# Reading a nanobody interface on a thymidylate kinase

The surface this nanobody covers, on a probable thymidylate kinase from Methanosphaera cuniculi, has two main parts. One is a helical stretch where hydrophobic side chains sit among charged ones. The other is a polar loop leading into a second helix.

Target sequence: MYIVLEGIDGSGKSTQIQLLKENLENKGYNVTIVEEPTDSDIGRIIRERLKDPEAVEKVHQIINALLFAADRLTHKKLIDDVKHDPENIIISDRSYLSSIAYQNDDVITTQWIEIINKYMPKPDLTILLDINEKEALKRCADDVSEAFEYEEFLKITREKYLKLSEFAQMKRVDASLNRTKLQDKILGIIYEELDI

Starting nanobody: QVQLVESGGGLVQAGGSLRLSCAASGYTFSDYDIGWFRQAPGKEREGVAAMIGMKGHTLYADSVKGRFTISRDKGKNTVYLQMDSLKPEDTATYYCAAAGEDEPFSEAGQWGQGTQVTVSS

Modelled complex:
Amino acid sequence: MYIVLEGIDGSGKSTQIQLLKENLENKGYNVTIVEEPTDSDIGRIIRERLKDPEAVEKVHQIINALLFAADRLTHKKLIDDVKHDPENIIISDRSYLSSIAYQNDDVITTQWIEIINKYMPKPDLTILLDINEKEALKRCADDVSEAFEYEEFLKITREKYLKLSEFAQMKRVDASLNRTKLQDKILGIIYEELDI
Amino acid sequence: QVQLVESGGGLVQAGGSLRLSCAASGYTFSDYDIGWFRQAPGKEREGVAAMIGMKGHTLYADSVKGRFTISRDKGKNTVYLQMDSLKPEDTATYYCAAAGEDEPFSEAGQWGQGTQVTVSS
């Protein structure tokens, strides 16, 4: 089974993914967590490129979209090998839907992102951890000197996720809930949608 | 006060095509996201296609990708849904909706009256 968690930075995805691993392993599943950017050489290049705040030209944004697509593909075999095995669960922290939410603009269109990612297996379930951008910013332990500009970026990205969720098959949950209540909701969705 | 009027629905055989129109009165669409939704009897309303932002980025439901195309004509203040390769499963009432850029359609959208699309096998 291939499960994806999506959401803006500060939505608590990493914490919930670790709790999901523990809870699903306690039910007898083999759980593998994958992250984007990956541990690949391509993932390392992406991490270096994301440190450059000056890479605002459209050609650099196109390169990053292509690098994310290529990096994501490094996990294709892992996902394909176990996706149909009822004892194995892949939990991904982000997917191509993150590329739509974060990178989409007048050049990097939704259709183009879908085309360059078309060889990835489709998730069996995607869950959107939805949180207000002000709450998300409070959870991010970053320099407050640029908090207004980062808050606006989170707001725009959240809006893209919300609109996307009305046209993509995502299950939205309120990520402002406390850790335990949020995990209970996520598990409830997984048990119902995947019949486990 | 945006008023939305859908047109172009009708009866069509499977594999056929229809073009739906959504005309706005009183305002331009420049400040709104525009979406097409549908509701079959006994089912919840679902998103079909949307045009997002001033630059007109498009979103599609998986069930209609490659068959449906959303477009707009700024001069006529109209958004279109071209529906090709229609299937019986596409039978529904189709609604046009307008929402502000920071609001979901389902929670804060302004909705048209709907137009019926029936696809016979």

Residues are numbered sequentially along each chain, not by an antibody scheme. The structures are all predicted, and every outcome is computed from their interfaces rather than measured.

At the start, the binder's CDR2 reaches from target Asp105 and Asp106 across to Phe167, while CDR3 lies along target Glu159, Lys163 and Glu166. Each mutant is made from the best design so far and compared with it.

## Ala50→Gln

For binding to the target, is Ala50→Gln an upgrade or a downgrade?

Prediction: A downgrade.

Binder Ala50, in CDR2, rests against target Phe167. With glutamine there, the complex cannot be modelled with confidence. A longer, polar side chain probably fits poorly where a methyl group meets an aromatic ring. Alanine stays.

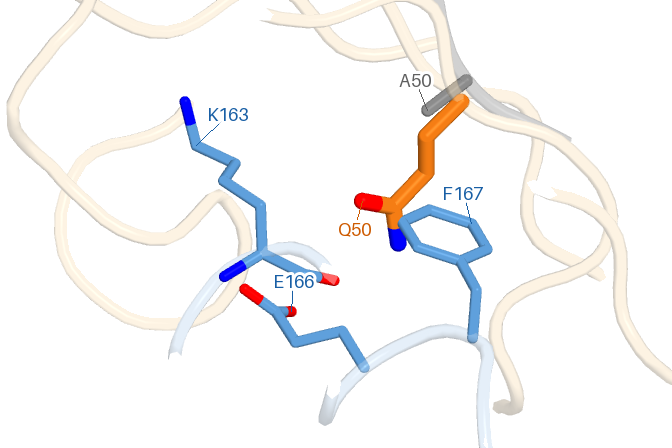
Ala50→Gln laid onto the earlier design's pose, with the old side chain gray, the new one orange, and target Lys163, Glu166 and Phe167 blue. Throughout, dashed lines are the polar contacts of just the one model drawn; the text goes by what most predictions agree on, which may be fewer bonds.

## His57→Asn

Is complex formation favoured or disfavoured by His57→Asn?

Prediction: Strongly favoured.

In CDR2, His57 lies against target Asp105 and Asp106 and hydrogen-bonds to the Asp105 backbone. Asparagine keeps that bond, adds others to target Asn104 and to both the side chain and backbone of Thr110, and touches Thr109. Binder Gly56 gains a backbone bond to target Gln111, while binder Ile52 loses contact with target Lys163.

A compact amide can both donate and accept hydrogen bonds, which likely suits this polar niche. Asn57 is carried forward.

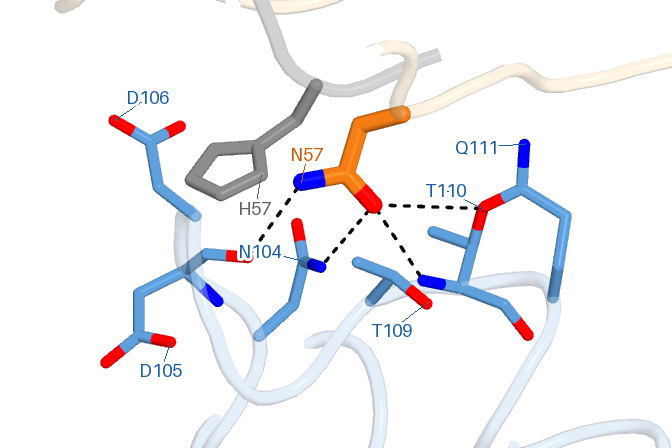
His57→Asn with target Asn104, Asp105, Asp106, Thr109, Thr110 and Gln111.

## Leu59→Gly

Does Leu59→Gly make this a better or a worse binder?

Prediction: A far worse binder.

Binder Leu59, in CDR2, nestles against target Lys163, Leu164 and Phe167. Glycine has no side chain to cover these greasy surfaces, which may be why no reliable binding arrangement emerges. Leucine is kept.

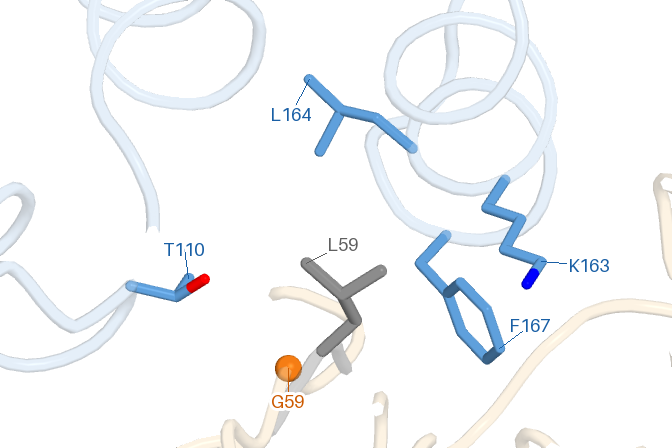
Leu59→Gly with target Thr110, Lys163, Leu164 and Phe167.

## Asp33→Glu

Can the Asp33→Glu mutant out-bind the best design so far?

Prediction: Yes, it can.

Either acid at this CDR1 position forms a salt bridge with target Lys163. Elsewhere, binder Met54 gains a backbone hydrogen bond to target Asp106, and binder Leu59 comes away from Lys163. Glutamate's extra methylene may let the charges pair while the neighbouring loop settles more comfortably. Glu33 joins Asn57 in the design.

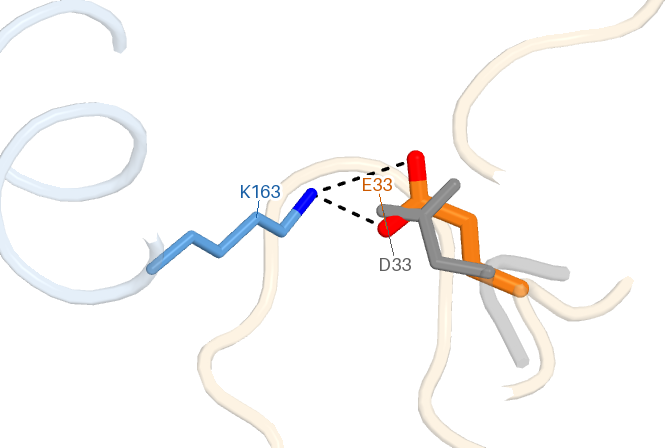
Asp33→Glu with target Lys163.

## Gly53→Ser

Is Gly53→Ser an upgrade or a downgrade?

Prediction: Neither; a sideways move.

Binder Gly53, in CDR2, only grazes target Asp106. Serine hydrogen-bonds to that aspartate, but the backbone bond from binder Met54 to it disappears. One bond seems simply to replace another, and glycine remains.

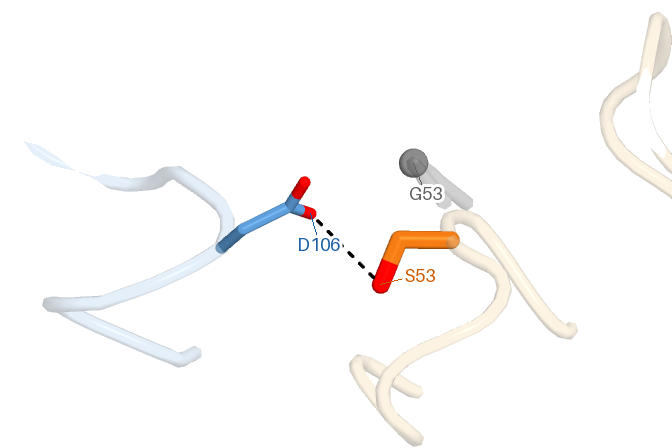
Gly53→Ser with target Asp106.

## Leu59→His

Does Leu59→His favour or disfavour the complex?

Prediction: It heavily disfavours it.

Binder Leu59 now sits against target Leu164 and Phe167. Histidine gives up both, instead touching and hydrogen-bonding to target Thr110. The new polar contact appears to be poor compensation for the lost hydrophobic packing, so the mutation is dropped.

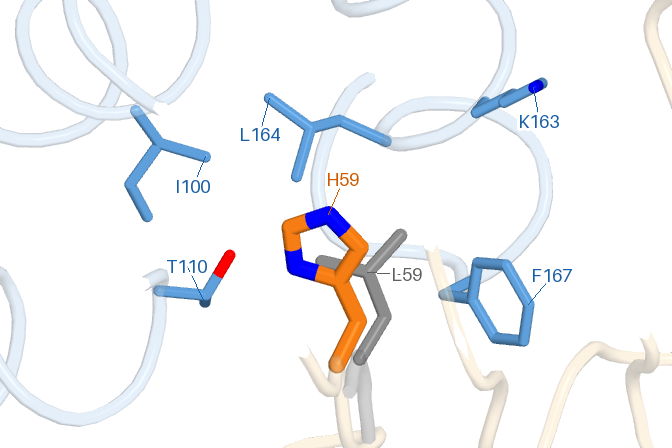
Leu59→His with target Ile100, Thr110, Lys163, Leu164 and Phe167.

## Phe105→Arg

Would you expect a better or a worse binder from Phe105→Arg?

Prediction: A much worse one.

In CDR3, binder Phe105 presses its ring against target Phe167 while its backbone hydrogen-bonds to target Glu166. Arginine might look like a partner for that glutamate, yet the mutant has no dependable docked structure. Replacing an aromatic contact with a charge is the likely cost. Phenylalanine stays.

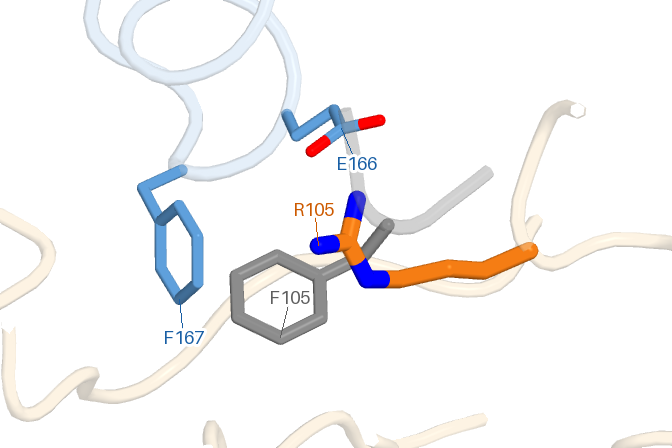
Phe105→Arg laid onto the earlier design's pose, with target Glu166 and Phe167.

## Gly56→Ala

Can Gly56→Ala beat the best design so far?

Prediction: No, it roughly ties.

At this stage binder Gly56, in CDR2, only brushes target Gln111. Ala56 makes a backbone hydrogen bond to it, but the added methyl finds no partner of its own. The bond brings no clear benefit, and glycine is retained.

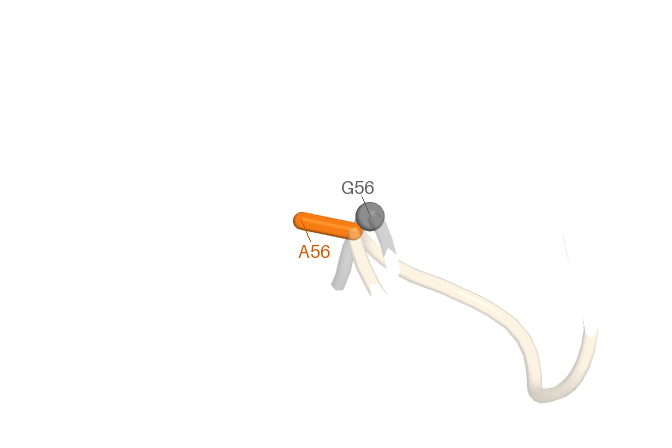
Close-up of Gly56→Ala, with no target residue near enough to be drawn.

## Leu59→Gly, with Glu33 present

Now that the binder carries Glu33, is Leu59→Gly an upgrade or a downgrade?

Prediction: A steep downgrade.

Binder Leu59 no longer touches target Lys163, but removing its side chain again leaves the binding mode uncertain. This suggests that its remaining partners, target Leu164 and Phe167, are reason enough to keep it.

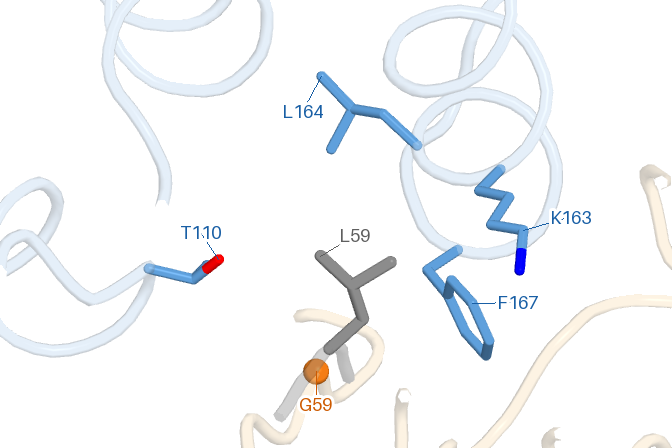
Leu59→Gly with target Thr110, Lys163, Leu164 and Phe167.

## Leu59→Gln

Is complex formation favoured or disfavoured by Leu59→Gln?

Prediction: Strongly disfavoured.

Glutamine is close to leucine in size but offers a polar amide to target Leu164 and Phe167, and no convincing complex results. Taken with glycine and histidine, it implies that this binder position needs hydrophobic character as well as bulk. Leucine remains.

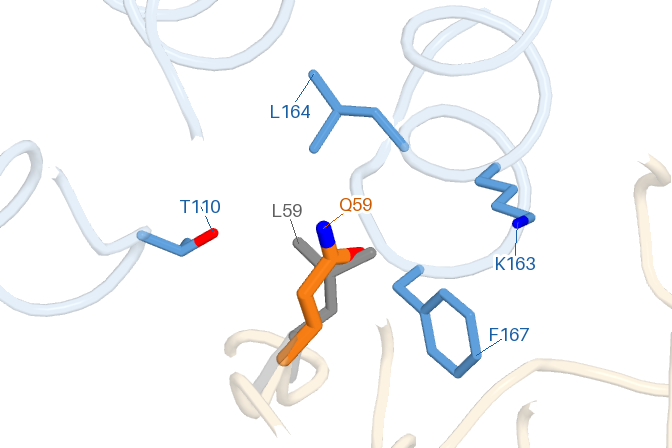
Leu59→Gln with target Thr110, Lys163, Leu164 and Phe167.

## Asn57→Arg

Does Asn57→Arg yield a better or a worse binder?

Prediction: A far worse binder.

Binder Asn57 hydrogen-bonds to target Asn104 and Thr110 and lies against Thr109. Despite the target aspartates nearby, the arginine mutant cannot be placed with any assurance. Since histidine also fares much worse than asparagine, the niche seems to prefer a small polar group. Asn57 is kept.

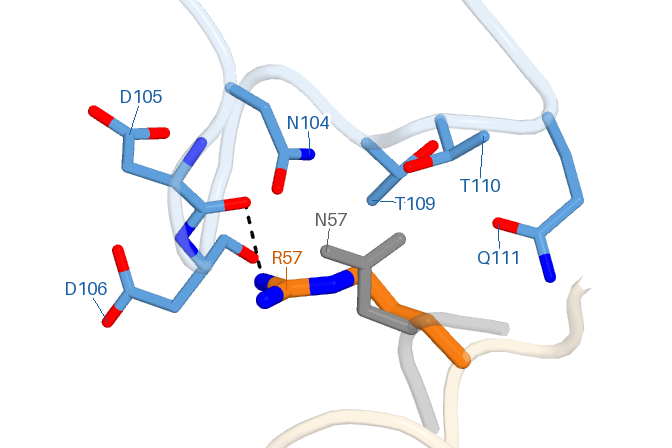
Asn57→Arg with target Asn104, Asp105, Asp106, Thr109, Thr110 and Gln111.

## Pro104→Tyr

Can the Pro104→Tyr mutant out-bind the best design so far?

Prediction: No, it falls well short.

Binder Pro104, in CDR3, contacts target Glu159 and Leu162. Tyrosine keeps Leu162 but trades Glu159 for Glu166, and in the framework, binder Tyr60 loses a backbone hydrogen bond to target Gln169. Proline's compact, rigid ring may hold the loop in a shape that a larger residue disturbs. Proline stays.

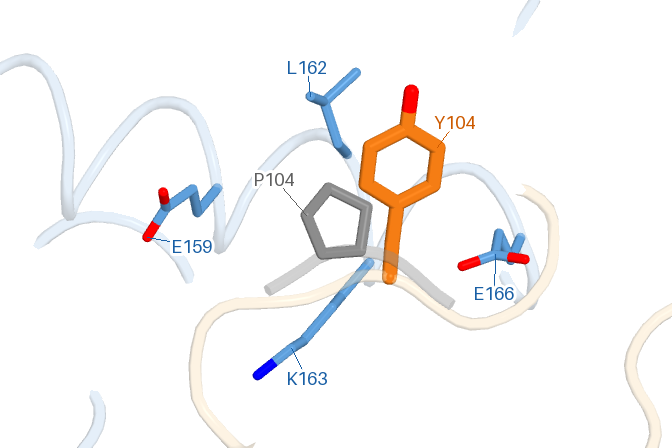
Pro104→Tyr with target Glu159, Leu162, Lys163 and Glu166.

## Ser106→Lys

For binding, is Ser106→Lys an upgrade or a downgrade?

Prediction: An upgrade.

Binder Ser106, in CDR3, hydrogen-bonds to target Glu166 through both backbone and side chain. Lysine keeps the backbone bond and lays its long side chain against the glutamate, which binder framework residue Phe37 now touches too. No salt bridge appears, so the gain may come from fuller packing and a generally favourable charge. Lys106 is carried forward with Glu33 and Asn57.

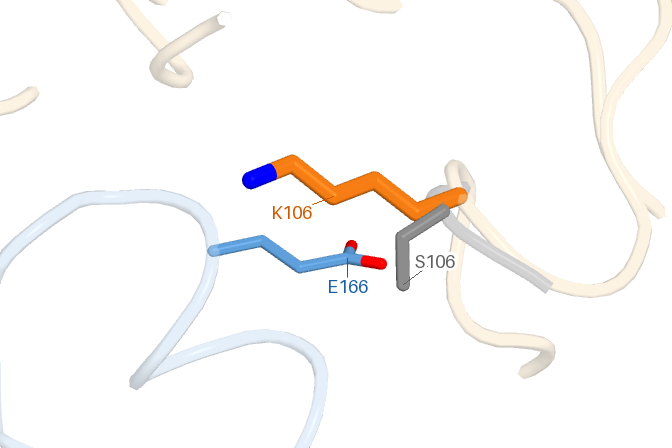
Ser106→Lys with target Glu166.

## Pro104→Arg

Does Pro104→Arg favour or disfavour the complex?

Prediction: It disfavours it.

In the current design, binder Pro104 rests on target Leu162. Arginine preserves that contact, reaches Glu166 and forms a salt bridge with Glu159. The added contacts do not explain the decline; as with tyrosine, losing proline's compact shape and rigidity is a plausible cause. The mutation is set aside.

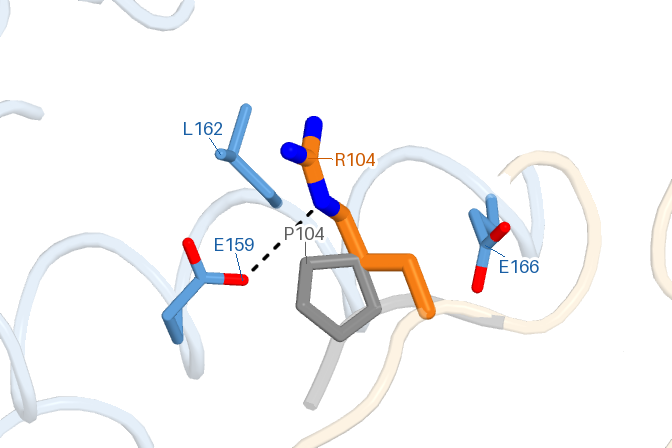
Pro104→Arg with target Glu159, Leu162 and Glu166.

## Lys55→Asn

Is the binder better or worse with Lys55→Asn?

Prediction: Neither; it stays comparable.

Binder Lys55, in CDR2, leans on target Asp106 and hydrogen-bonds to it through the backbone. Asparagine hardly reaches it. That so little changes suggests these contacts contribute only modestly. The design keeps lysine.

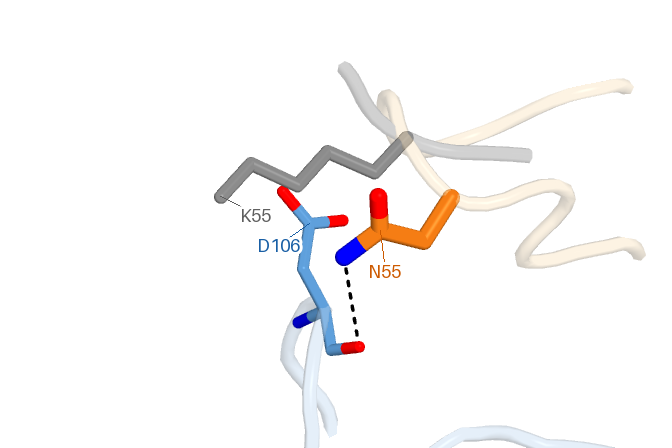
Lys55→Asn with target Asp106.

## Ala99→Leu

Can Ala99→Leu outperform the best design so far?

Prediction: No, it falls far short.

Binder Ala99, in CDR3, has no consistent contact with the target, yet leucine here leaves the complex without a trustworthy model. Interface contacts cannot account for this. Extra bulk might crowd the nanobody itself and displace CDR3. Alanine is retained.

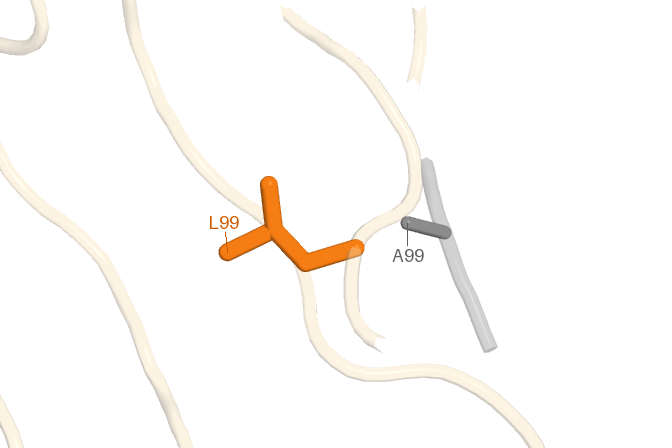
Ala99→Leu laid onto the earlier design's pose, with no target residue near enough to be drawn.

## Asp102→Gly

Is Asp102→Gly an upgrade or a downgrade?

Prediction: Neither; the two are about level.

Binder Asp102, in CDR3, skims target Ile156, Glu159, Lys160 and Lys163, and glycine skims only Glu159 and Lys163. Such glancing contacts apparently matter little, and aspartate stays.

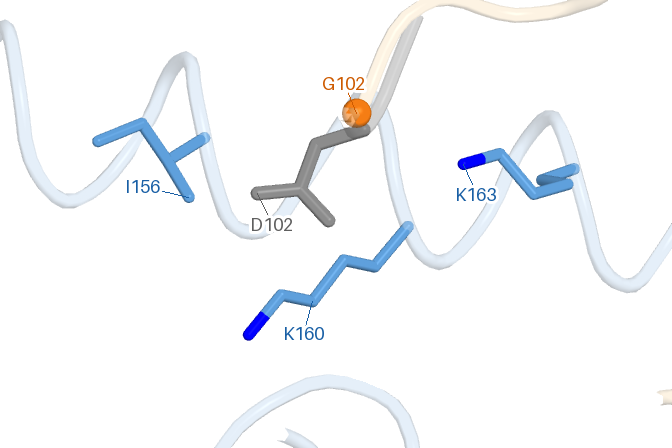
Asp102→Gly with target Ile156, Lys160 and Lys163.

## The resulting design

The best design overall carries Asp33→Glu + His57→Asn + Ser106→Lys. It is predicted to bind far better than the starting nanobody, and its interface is modelled with confidence.

Final nanobody: QVQLVESGGGLVQAGGSLRLSCAASGYTFSDYEIGWFRQAPGKEREGVAAMIGMKGNTLYADSVKGRFTISRDKGKNTVYLQMDSLKPEDTATYYCAAAGEDEPFKEAGQWGQGTQVTVSS

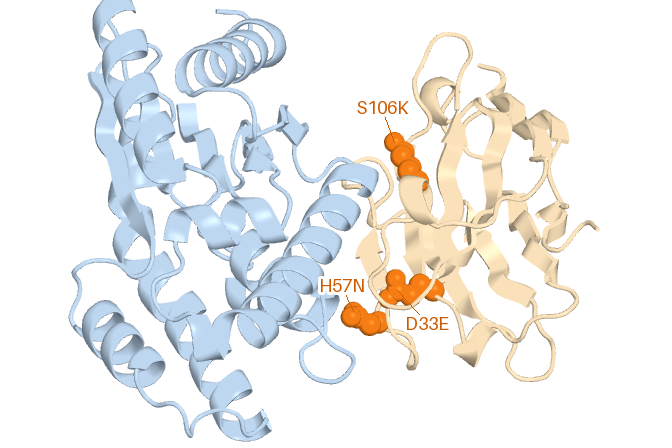
The whole final complex, with the target pale blue, the binder pale orange and the side chains that differ from the start shown as orange spheres.

## What this target wants

The predictions favour a hydrophobic centre around target Phe167 and Leu164. Binder Leu59 covers both, while the small Ala50, the aromatic Phe105 and framework Phe37 also meet Phe167.

Around that centre, they favour well-fitted polar groups: a compact amide at binder position 57 for target Asn104, Asp105 and Thr110, glutamate at 33 for target Lys163, and lysine at 106 alongside target Glu166. Binder Thr58 bonds to target Gln111, and framework Asp62 and Lys65 pair with target Lys122 and Glu114, though these contacts are untested. Binder positions 53, 55, 56 and 102 tolerate the mutations tried, without gain.

The modelled results argue against putting polar or charged residues into the hydrophobic centre, stripping away Leu59, enlarging Asn57 or Ala99, and swapping Pro104 for something bulky. They give little reason to add a hydrogen bond or salt bridge at the expense of a side chain that already fits.